Interviewer: A tyrosine stands out among the leucines on a helical face of our target, a HicB family protein from Candidatus Atribacteria bacterium HGW-Atribacteria-1.

The target sequence is: MKKEMIYIILTYMINKEDKMFFAHCPELDIASQGETVEEANNNLKDAVILYLDTIEELGTREEIFKKRNIKIYHYKPKPTSRKINMPKSYNNFPFITQQAMSIT

The starting minibinder, 74 residues long, is: NDEEEVEIDEEILEEVKEAVEEIAKENKLEVKKPKLKTLKDAKEVLKEILKQPPDVPNLSPLLIALYKIKRKLR

Folding the sequences together gives this model.
């Protein structure tokens, strides 16, 4: 059988609260935090990867994506995505980005 | 596999235990209490939680604790 290349699009929202930054992935309802925007974003990405790896291993991934209305793409989608290369201090929150993620 | 046998720092281990207790309490789940010493042990607990209702809320504290362990291995 031929391996399928599959992708999903995830949203990363970053907010500042006092001196901390909070990152949230609404599609998976996963949150993280950090002392900088970059730290909060990287922590969220690490948490998302761990979660996705776990549900793939358990075989529940498709059921969860269906329940959460996460669309599966069989080609690399072209969302409006930007790598976050941000200064440590930012005044215009929330930052919202979307990225395609391979989950093959 | 060698990375998964690394013993968990005592402070992070307590964070993992607290996160698991909160998830179990909030979702009225019974989670087996395995001996938690290594990253592998913690990953098994995560898998056990996710085998129950496939959509368990409030996973973030546990996921945070686990990636802290993985980050210290780098």
């Amino acid at each position: 059988m031929k391996k399928e290349m599959i992708y999903i699009i995830l949203t990363y929202m970053i907010n500042k609260e006092d001196k901390m930054f909070f990152a949230h992935c609404p599609e998976l309802d996963i949150a993280s935090q950090g002392e900088t925007v970059e730290e909060a974003n990287n922590n969220l990405k690490d948490a998302v990867i761990l979660y996705l790896d776990t549900i793939e291993e358990l075989g529940t991934r498709e059921e969860i994506f269906k329940k959460r209305n996460i669309k599966i793409y069989h080609y690399k989608p072209k969302p409006t995505s930007r790598k976050i290369n941000m200064p440590k201090s930012y005044n215009n929150f929330p930052f919202i980005t979307q990225q395609a993620m391979s989950i093959t | 596999n060698d990375e998964e046998e690394v013993e968990i720092d005592e402070e992070i281990l307590e964070e993992v235990k607290e996160a698991v207790e909160e998830i179990a309490k909030e979702n009225k789940l019974e989670v087996k209490k395995p001996k938690l010493k290594t990253l592998k042990d913690a990953k098994e607990v995560l898998k056990e939680i996710l085998k129950q209702p496939p959509d368990v809320p409030n996973l973030s504290p546990l996921l945070i604790a686990l990636y802290k362990i993985k980050r210290k291995l780098r």

How does the binder meet that tyrosine?

Designer: All structures and outcomes here come from computational prediction, not measurement. The tyrosine is target Y51, and binder leucines L50, L59 and L63 gather around it. The binder's second helix lies along target T54, E57 and L58, while its third reaches the strand at target I30 to S32 and the helix around target N43 and D46.

Interviewer: What does the substitution S60K do in the binder's third helix?

Designer: Predicted affinity falls sharply. Binder S60 rests against target A31 and hydrogen-bonds to its backbone, whereas the lysine mutant cannot be placed reliably. A long, charged side chain probably does not fit so close to the strand.

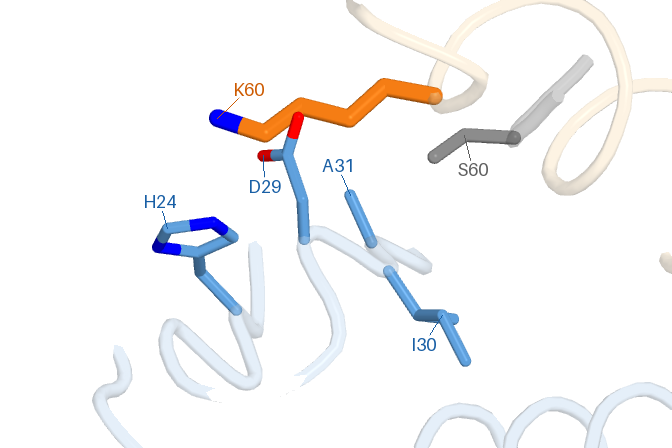
S60K near target H24, D29, I30 and A31, with the old side chain gray, the new one orange and target residues blue. Dashes in these pictures mark polar contacts in a single prediction; some don't hold up in repeat predictions, and the text doesn't count them.

Interviewer: What about K47R together with L63I?

Designer: The pair scores far below the parent sequence, with no dependable binding mode. In the second helix, binder K47 forms a salt bridge with target E57 and touches L58. In the third, L63 nestles among target I30, A47, L50 and Y51. Arginine keeps the charge and isoleucine the hydrophobicity, so shape may matter, but neither substitution can be blamed alone.

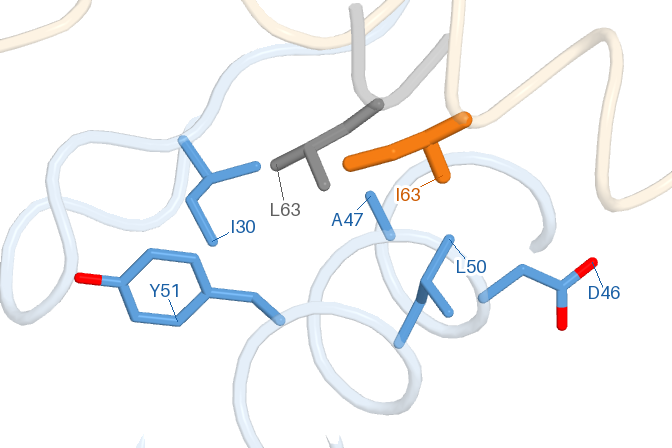
L63I beside target I30, D46, A47, L50 and Y51.

Interviewer: And D55W, in the loop between those helices?

Designer: It is predicted to destabilize the complex severely. Binder D55 makes salt bridges with target K67 and R68. Tryptophan offers bulk without a complementary charge, which may be why the binder's placement becomes uncertain.

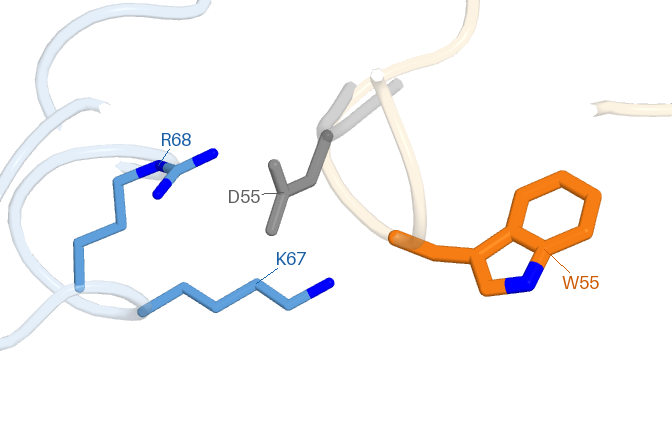
D55W laid onto the earlier design's pose, with target K67 and R68.

Interviewer: How does Y67W fare in the third helix?

Designer: It underperforms in silico. Binder Y67 hydrogen-bonds to target S32 and N43 and lies against N43, D46 and A47. Tryptophan keeps only the packing with N43. Binder R71 also loses its hydrogen bond to target N43, and binder K47 its contact with target L58. This partly polar spot seems to suit a ring tipped with a hydroxyl.

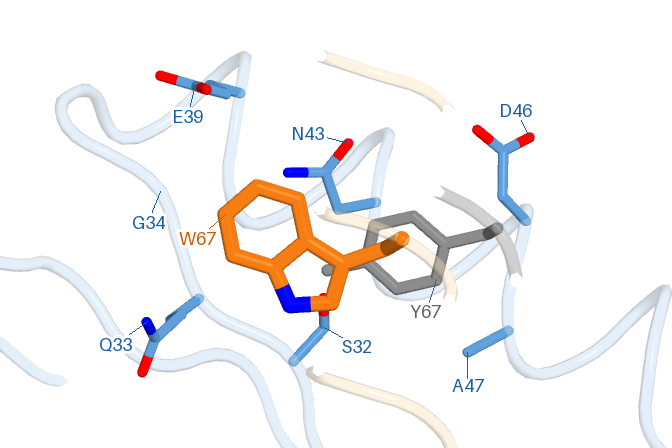
Y67W among target S32, Q33, G34, E39, N43, D46 and A47.

Interviewer: What happens with L63A?

Designer: The mutant scores far below the parent sequence and has no credible docked arrangement. Alanine's methyl group cannot span the space leucine fills between target I30, A47, L50 and Y51, so it probably leaves a hole in the hydrophobic center of the interface.

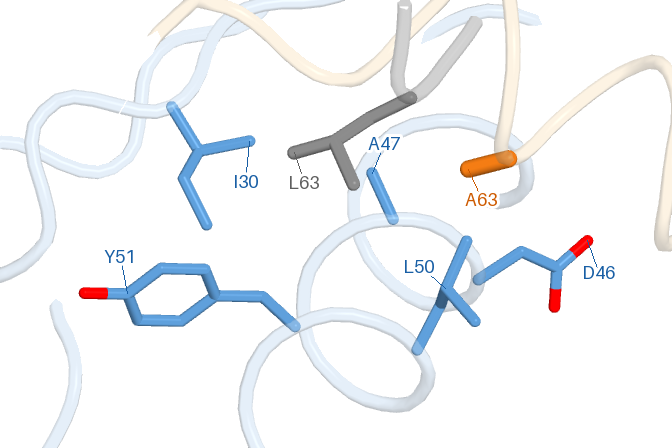
L63A with target I30, D46, A47, L50 and Y51.

Interviewer: And L63F at the same position?

Designer: Predicted affinity falls, though less steeply. Phenylalanine keeps target I30 and A47 but loses L50 and Y51, and the binder shifts. Binder K43, K47 and I64 pick up target L50, T54 and Q33, respectively, while other contacts go, including the hydrogen bond from binder Y67 to target S32. The ring appears too large to sit as leucine does.

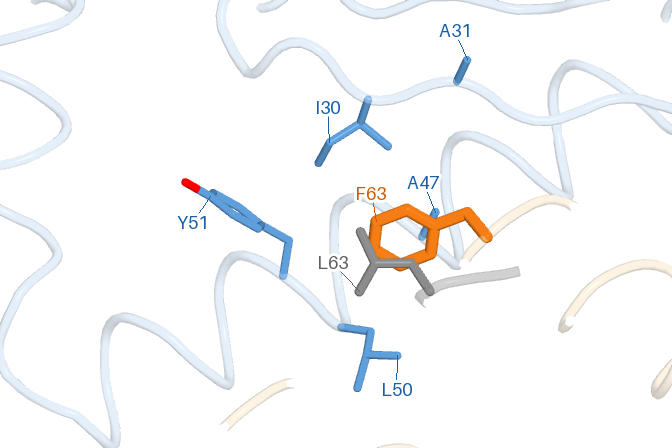
L63F next to target I30, A31, A47, L50 and Y51.

Interviewer: What does E26K do in the first helix?

Designer: It outperforms the starting design in silico and becomes the parent sequence. Neither glutamate nor lysine makes a lasting contact with the target here, so the interface contacts do not explain the gain from this charge reversal.

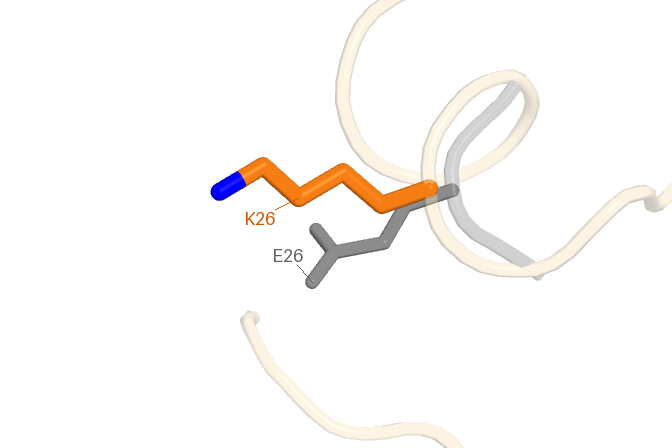
E26K, with no target residue near enough to draw.

Interviewer: How about L50V with L66Q?

Designer: Together they are predicted to destabilize the complex greatly, leaving no trustworthy pose. Binder L50, in the second helix, presses against target Y51 and T54, and binder L66, in the third, covers target L50. Shortening one and making the other polar plausibly erodes the hydrophobic face, though their shares cannot be separated.

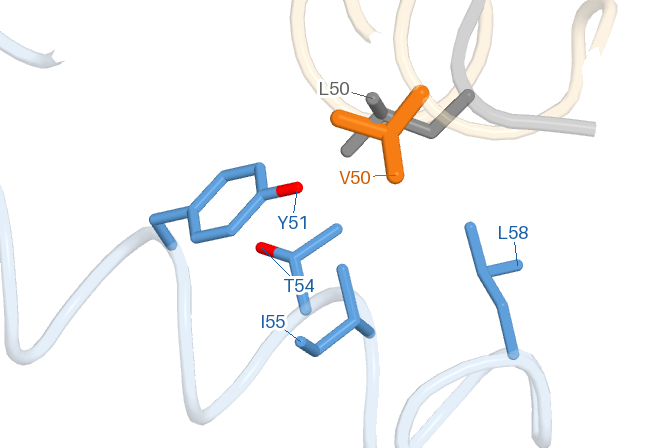
Binder L50V facing target Y51, T54, I55 and L58.

Interviewer: Back in the loop, what comes of D55E?

Designer: It scores below the parent sequence. There, binder D55 leans on target K67 and forms a salt bridge with R68, while glutamate bridges only to K67. Negative charge alone seems insufficient, and the shorter aspartate may position it better.

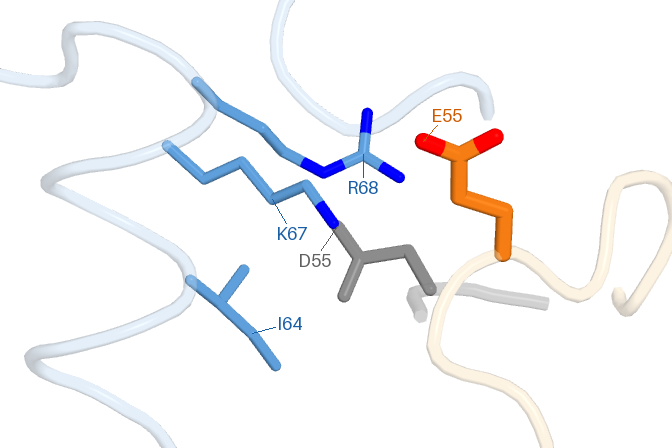
D55E alongside target I64, K67 and R68.

Interviewer: And K32S, in the binder's earlier loop?

Designer: Predicted affinity is essentially unchanged, and the substitution is not kept. Neither side chain engages the target consistently. Binder K47 stops packing against target E57, at no evident cost.

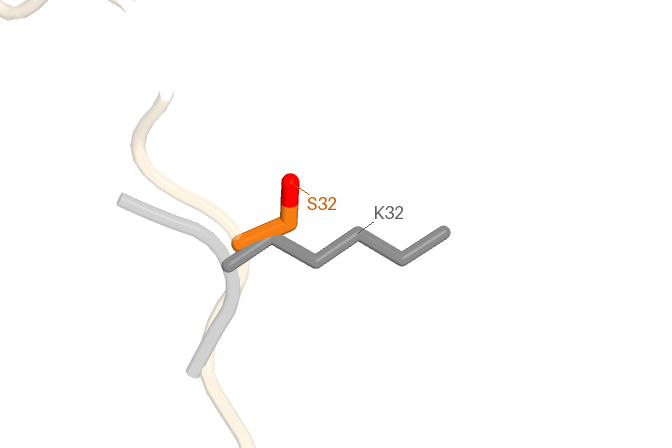
K32S, with no target residue within drawing range.

Interviewer: What do I64T and R71S do in the third helix?

Designer: This mutant underperforms in silico. Binder I64 sits against target S32, whereas threonine only grazes A31 and S32. Binder R71 hydrogen-bonds to target N43 and pairs with the charge of D46, and the short serine does neither. Either loss, or both, could be responsible.

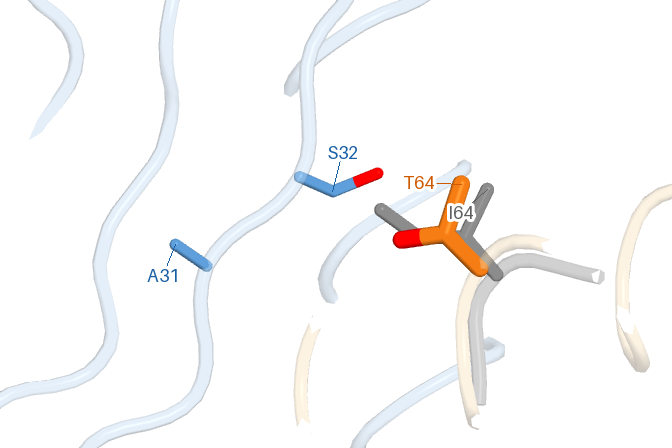
Binder I64T opposite target A31 and S32.

Interviewer: What about P57K, in the loop before the third helix?

Designer: Predicted affinity rises, and P57K joins E26K in the parent sequence. Neither residue has a persistent partner on the target. Replacing proline might relax the loop, or the added charge might help, but the contacts do not settle it.

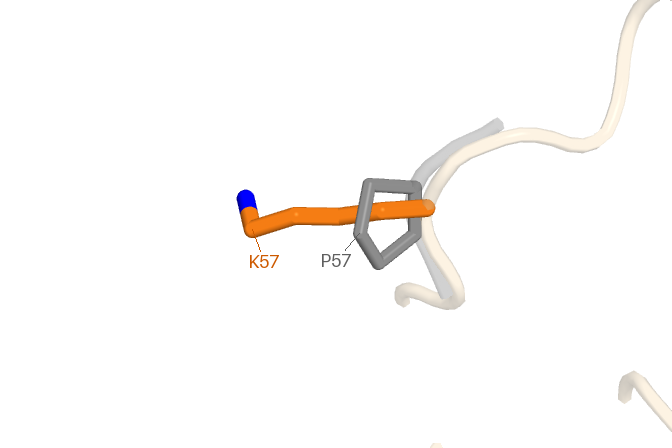
P57K, with no target residue close enough to show.

Interviewer: And its neighbor, V56P?

Designer: That mutant scores far below the parent sequence. Binder V56 has no regular target contact, while proline touches target D29, and binder K57 gains a backbone-to-backbone hydrogen bond with that residue. However, binder D55 also comes close to target D29. Repulsion between the two acids, or strain from proline, may outweigh the added contacts.

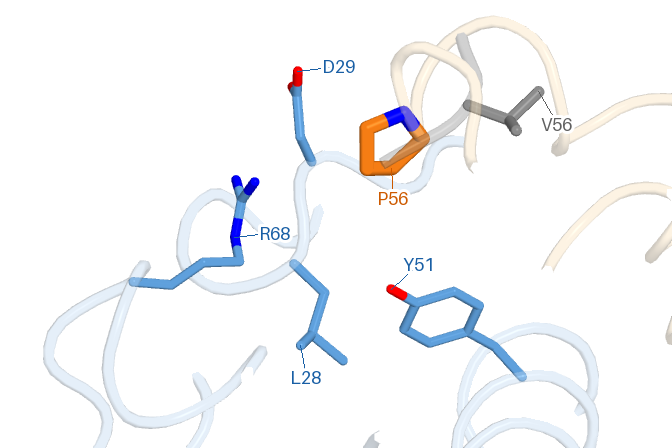
V56P with the old binder laid onto the new pose, near target L28, D29, Y51 and R68.

Interviewer: How does S60I fare?

Designer: It underperforms by a wide margin in silico, and its position on the target is unresolved. Isoleucine has no hydroxyl to bond with the backbone of target A31. Since both a charged and a hydrophobic replacement fare poorly, serine's small size, its hydrogen bond or both probably matter.

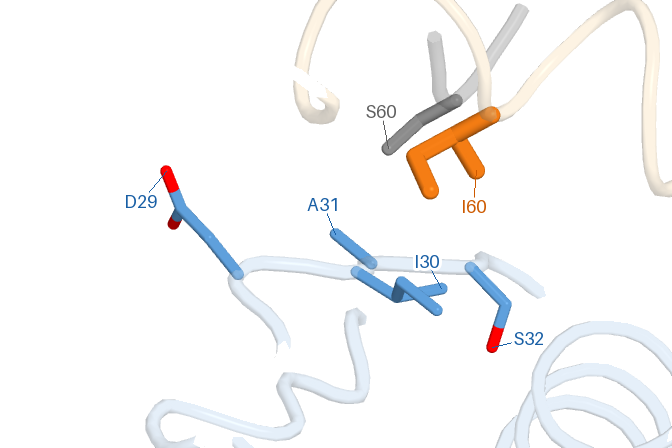
S60I beside target D29, I30, A31 and S32.

Interviewer: What happens with K51R and P54L together?

Designer: They are predicted to stabilize the complex, and both enter the parent sequence. In the second helix, binder R51 lies against target L58 just as lysine does. In the loop, binder P54 touches target I64, but leucine has no steady contact. This offers no clear reason for the gain, and neither substitution can take the credit alone.

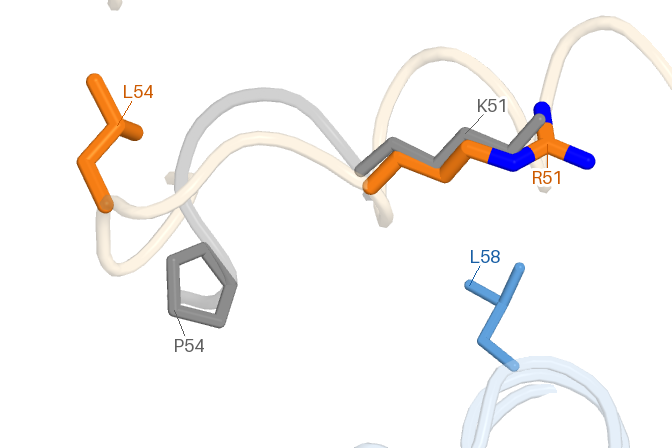
P54L and K51R with the old binder laid onto the new pose, showing target L58.

Interviewer: And K47F combined with L59W?

Designer: Predicted affinity falls steeply, and no reliable complex emerges. Phenylalanine cannot reproduce the salt bridge from binder K47 to target E57. Tryptophan may crowd target Y51, which binder L59 meets from the start of the third helix. Either could account for the drop.

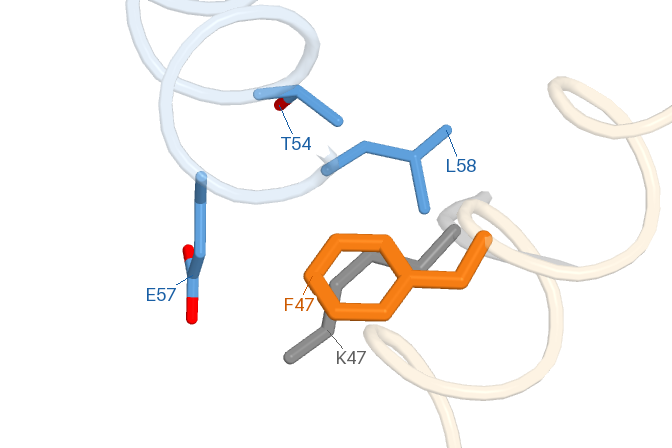
K47F near target T54, E57 and L58.

Interviewer: What about R51E with R74L?

Designer: The pair scores far below the parent sequence. Binder E51 still touches target L58, while leucine at the binder's C-terminus loses arginine's faint contact with target D46. The hydrogen bond from binder Y67 to target S32 also disappears. Both substitutions remove positive charge, which may suit this site's acidic residues poorly, but their effects are not isolated.

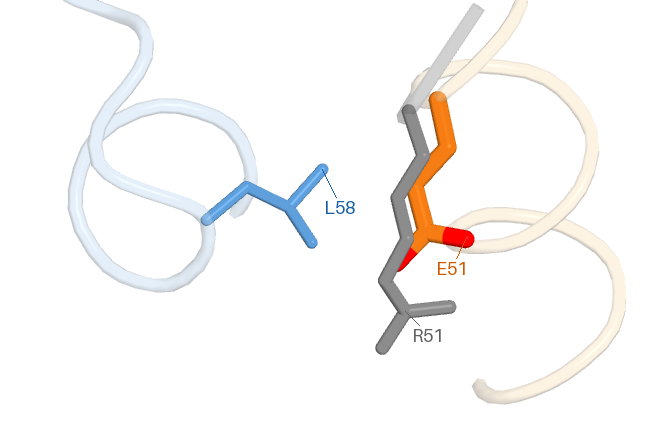
R51E next to target L58.

Interviewer: Which design comes out best overall?

Designer: The one carrying E26K, K51R, P54L and P57K. It scores far above the starting design, and its interface is predicted with confidence.

Its sequence is: NDEEEVEIDEEILEEVKEAVEEIAKKNKLEVKKPKLKTLKDAKEVLKEILRQPLDVKNLSPLLIALYKIKRKLR

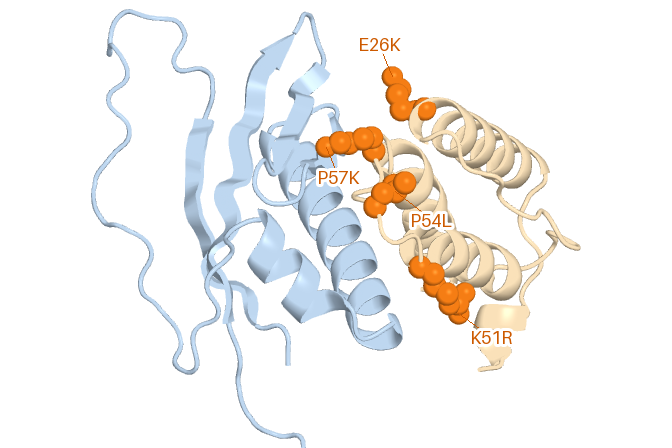
The whole final complex, with the target pale blue, the binder pale orange and side chains that differ from the start as orange spheres.

Interviewer: So what does this target want from a binder?

Designer: The predictions favor a leucine-rich face over target L50, Y51 and T54, built from binder L46, L50, L59, L63 and L66. The evidence is clearest at position 63, where leucine outperforms both a smaller and a larger side chain.

Around that face, they favor closely fitted polar groups: a small serine at binder position 60 for the backbone of target A31, and tyrosine at 67 for target S32. Binder K47 and R71 supply positive charges for target E57 and D46, and binder I64 covers target S32, though these three change only in double mutants. Aspartate is preferred at binder position 55, even though it is not among the final design's main contacts.

The predicted gains come from the periphery and leave the central residues intact. They add positive charge or replace loop prolines, for reasons that remain uncertain. The predictions argue against bulk at binder position 60, resizing 63, tryptophan at 55 or 67 and proline at 56, and more tentatively against removing positive charge from the edge of the interface.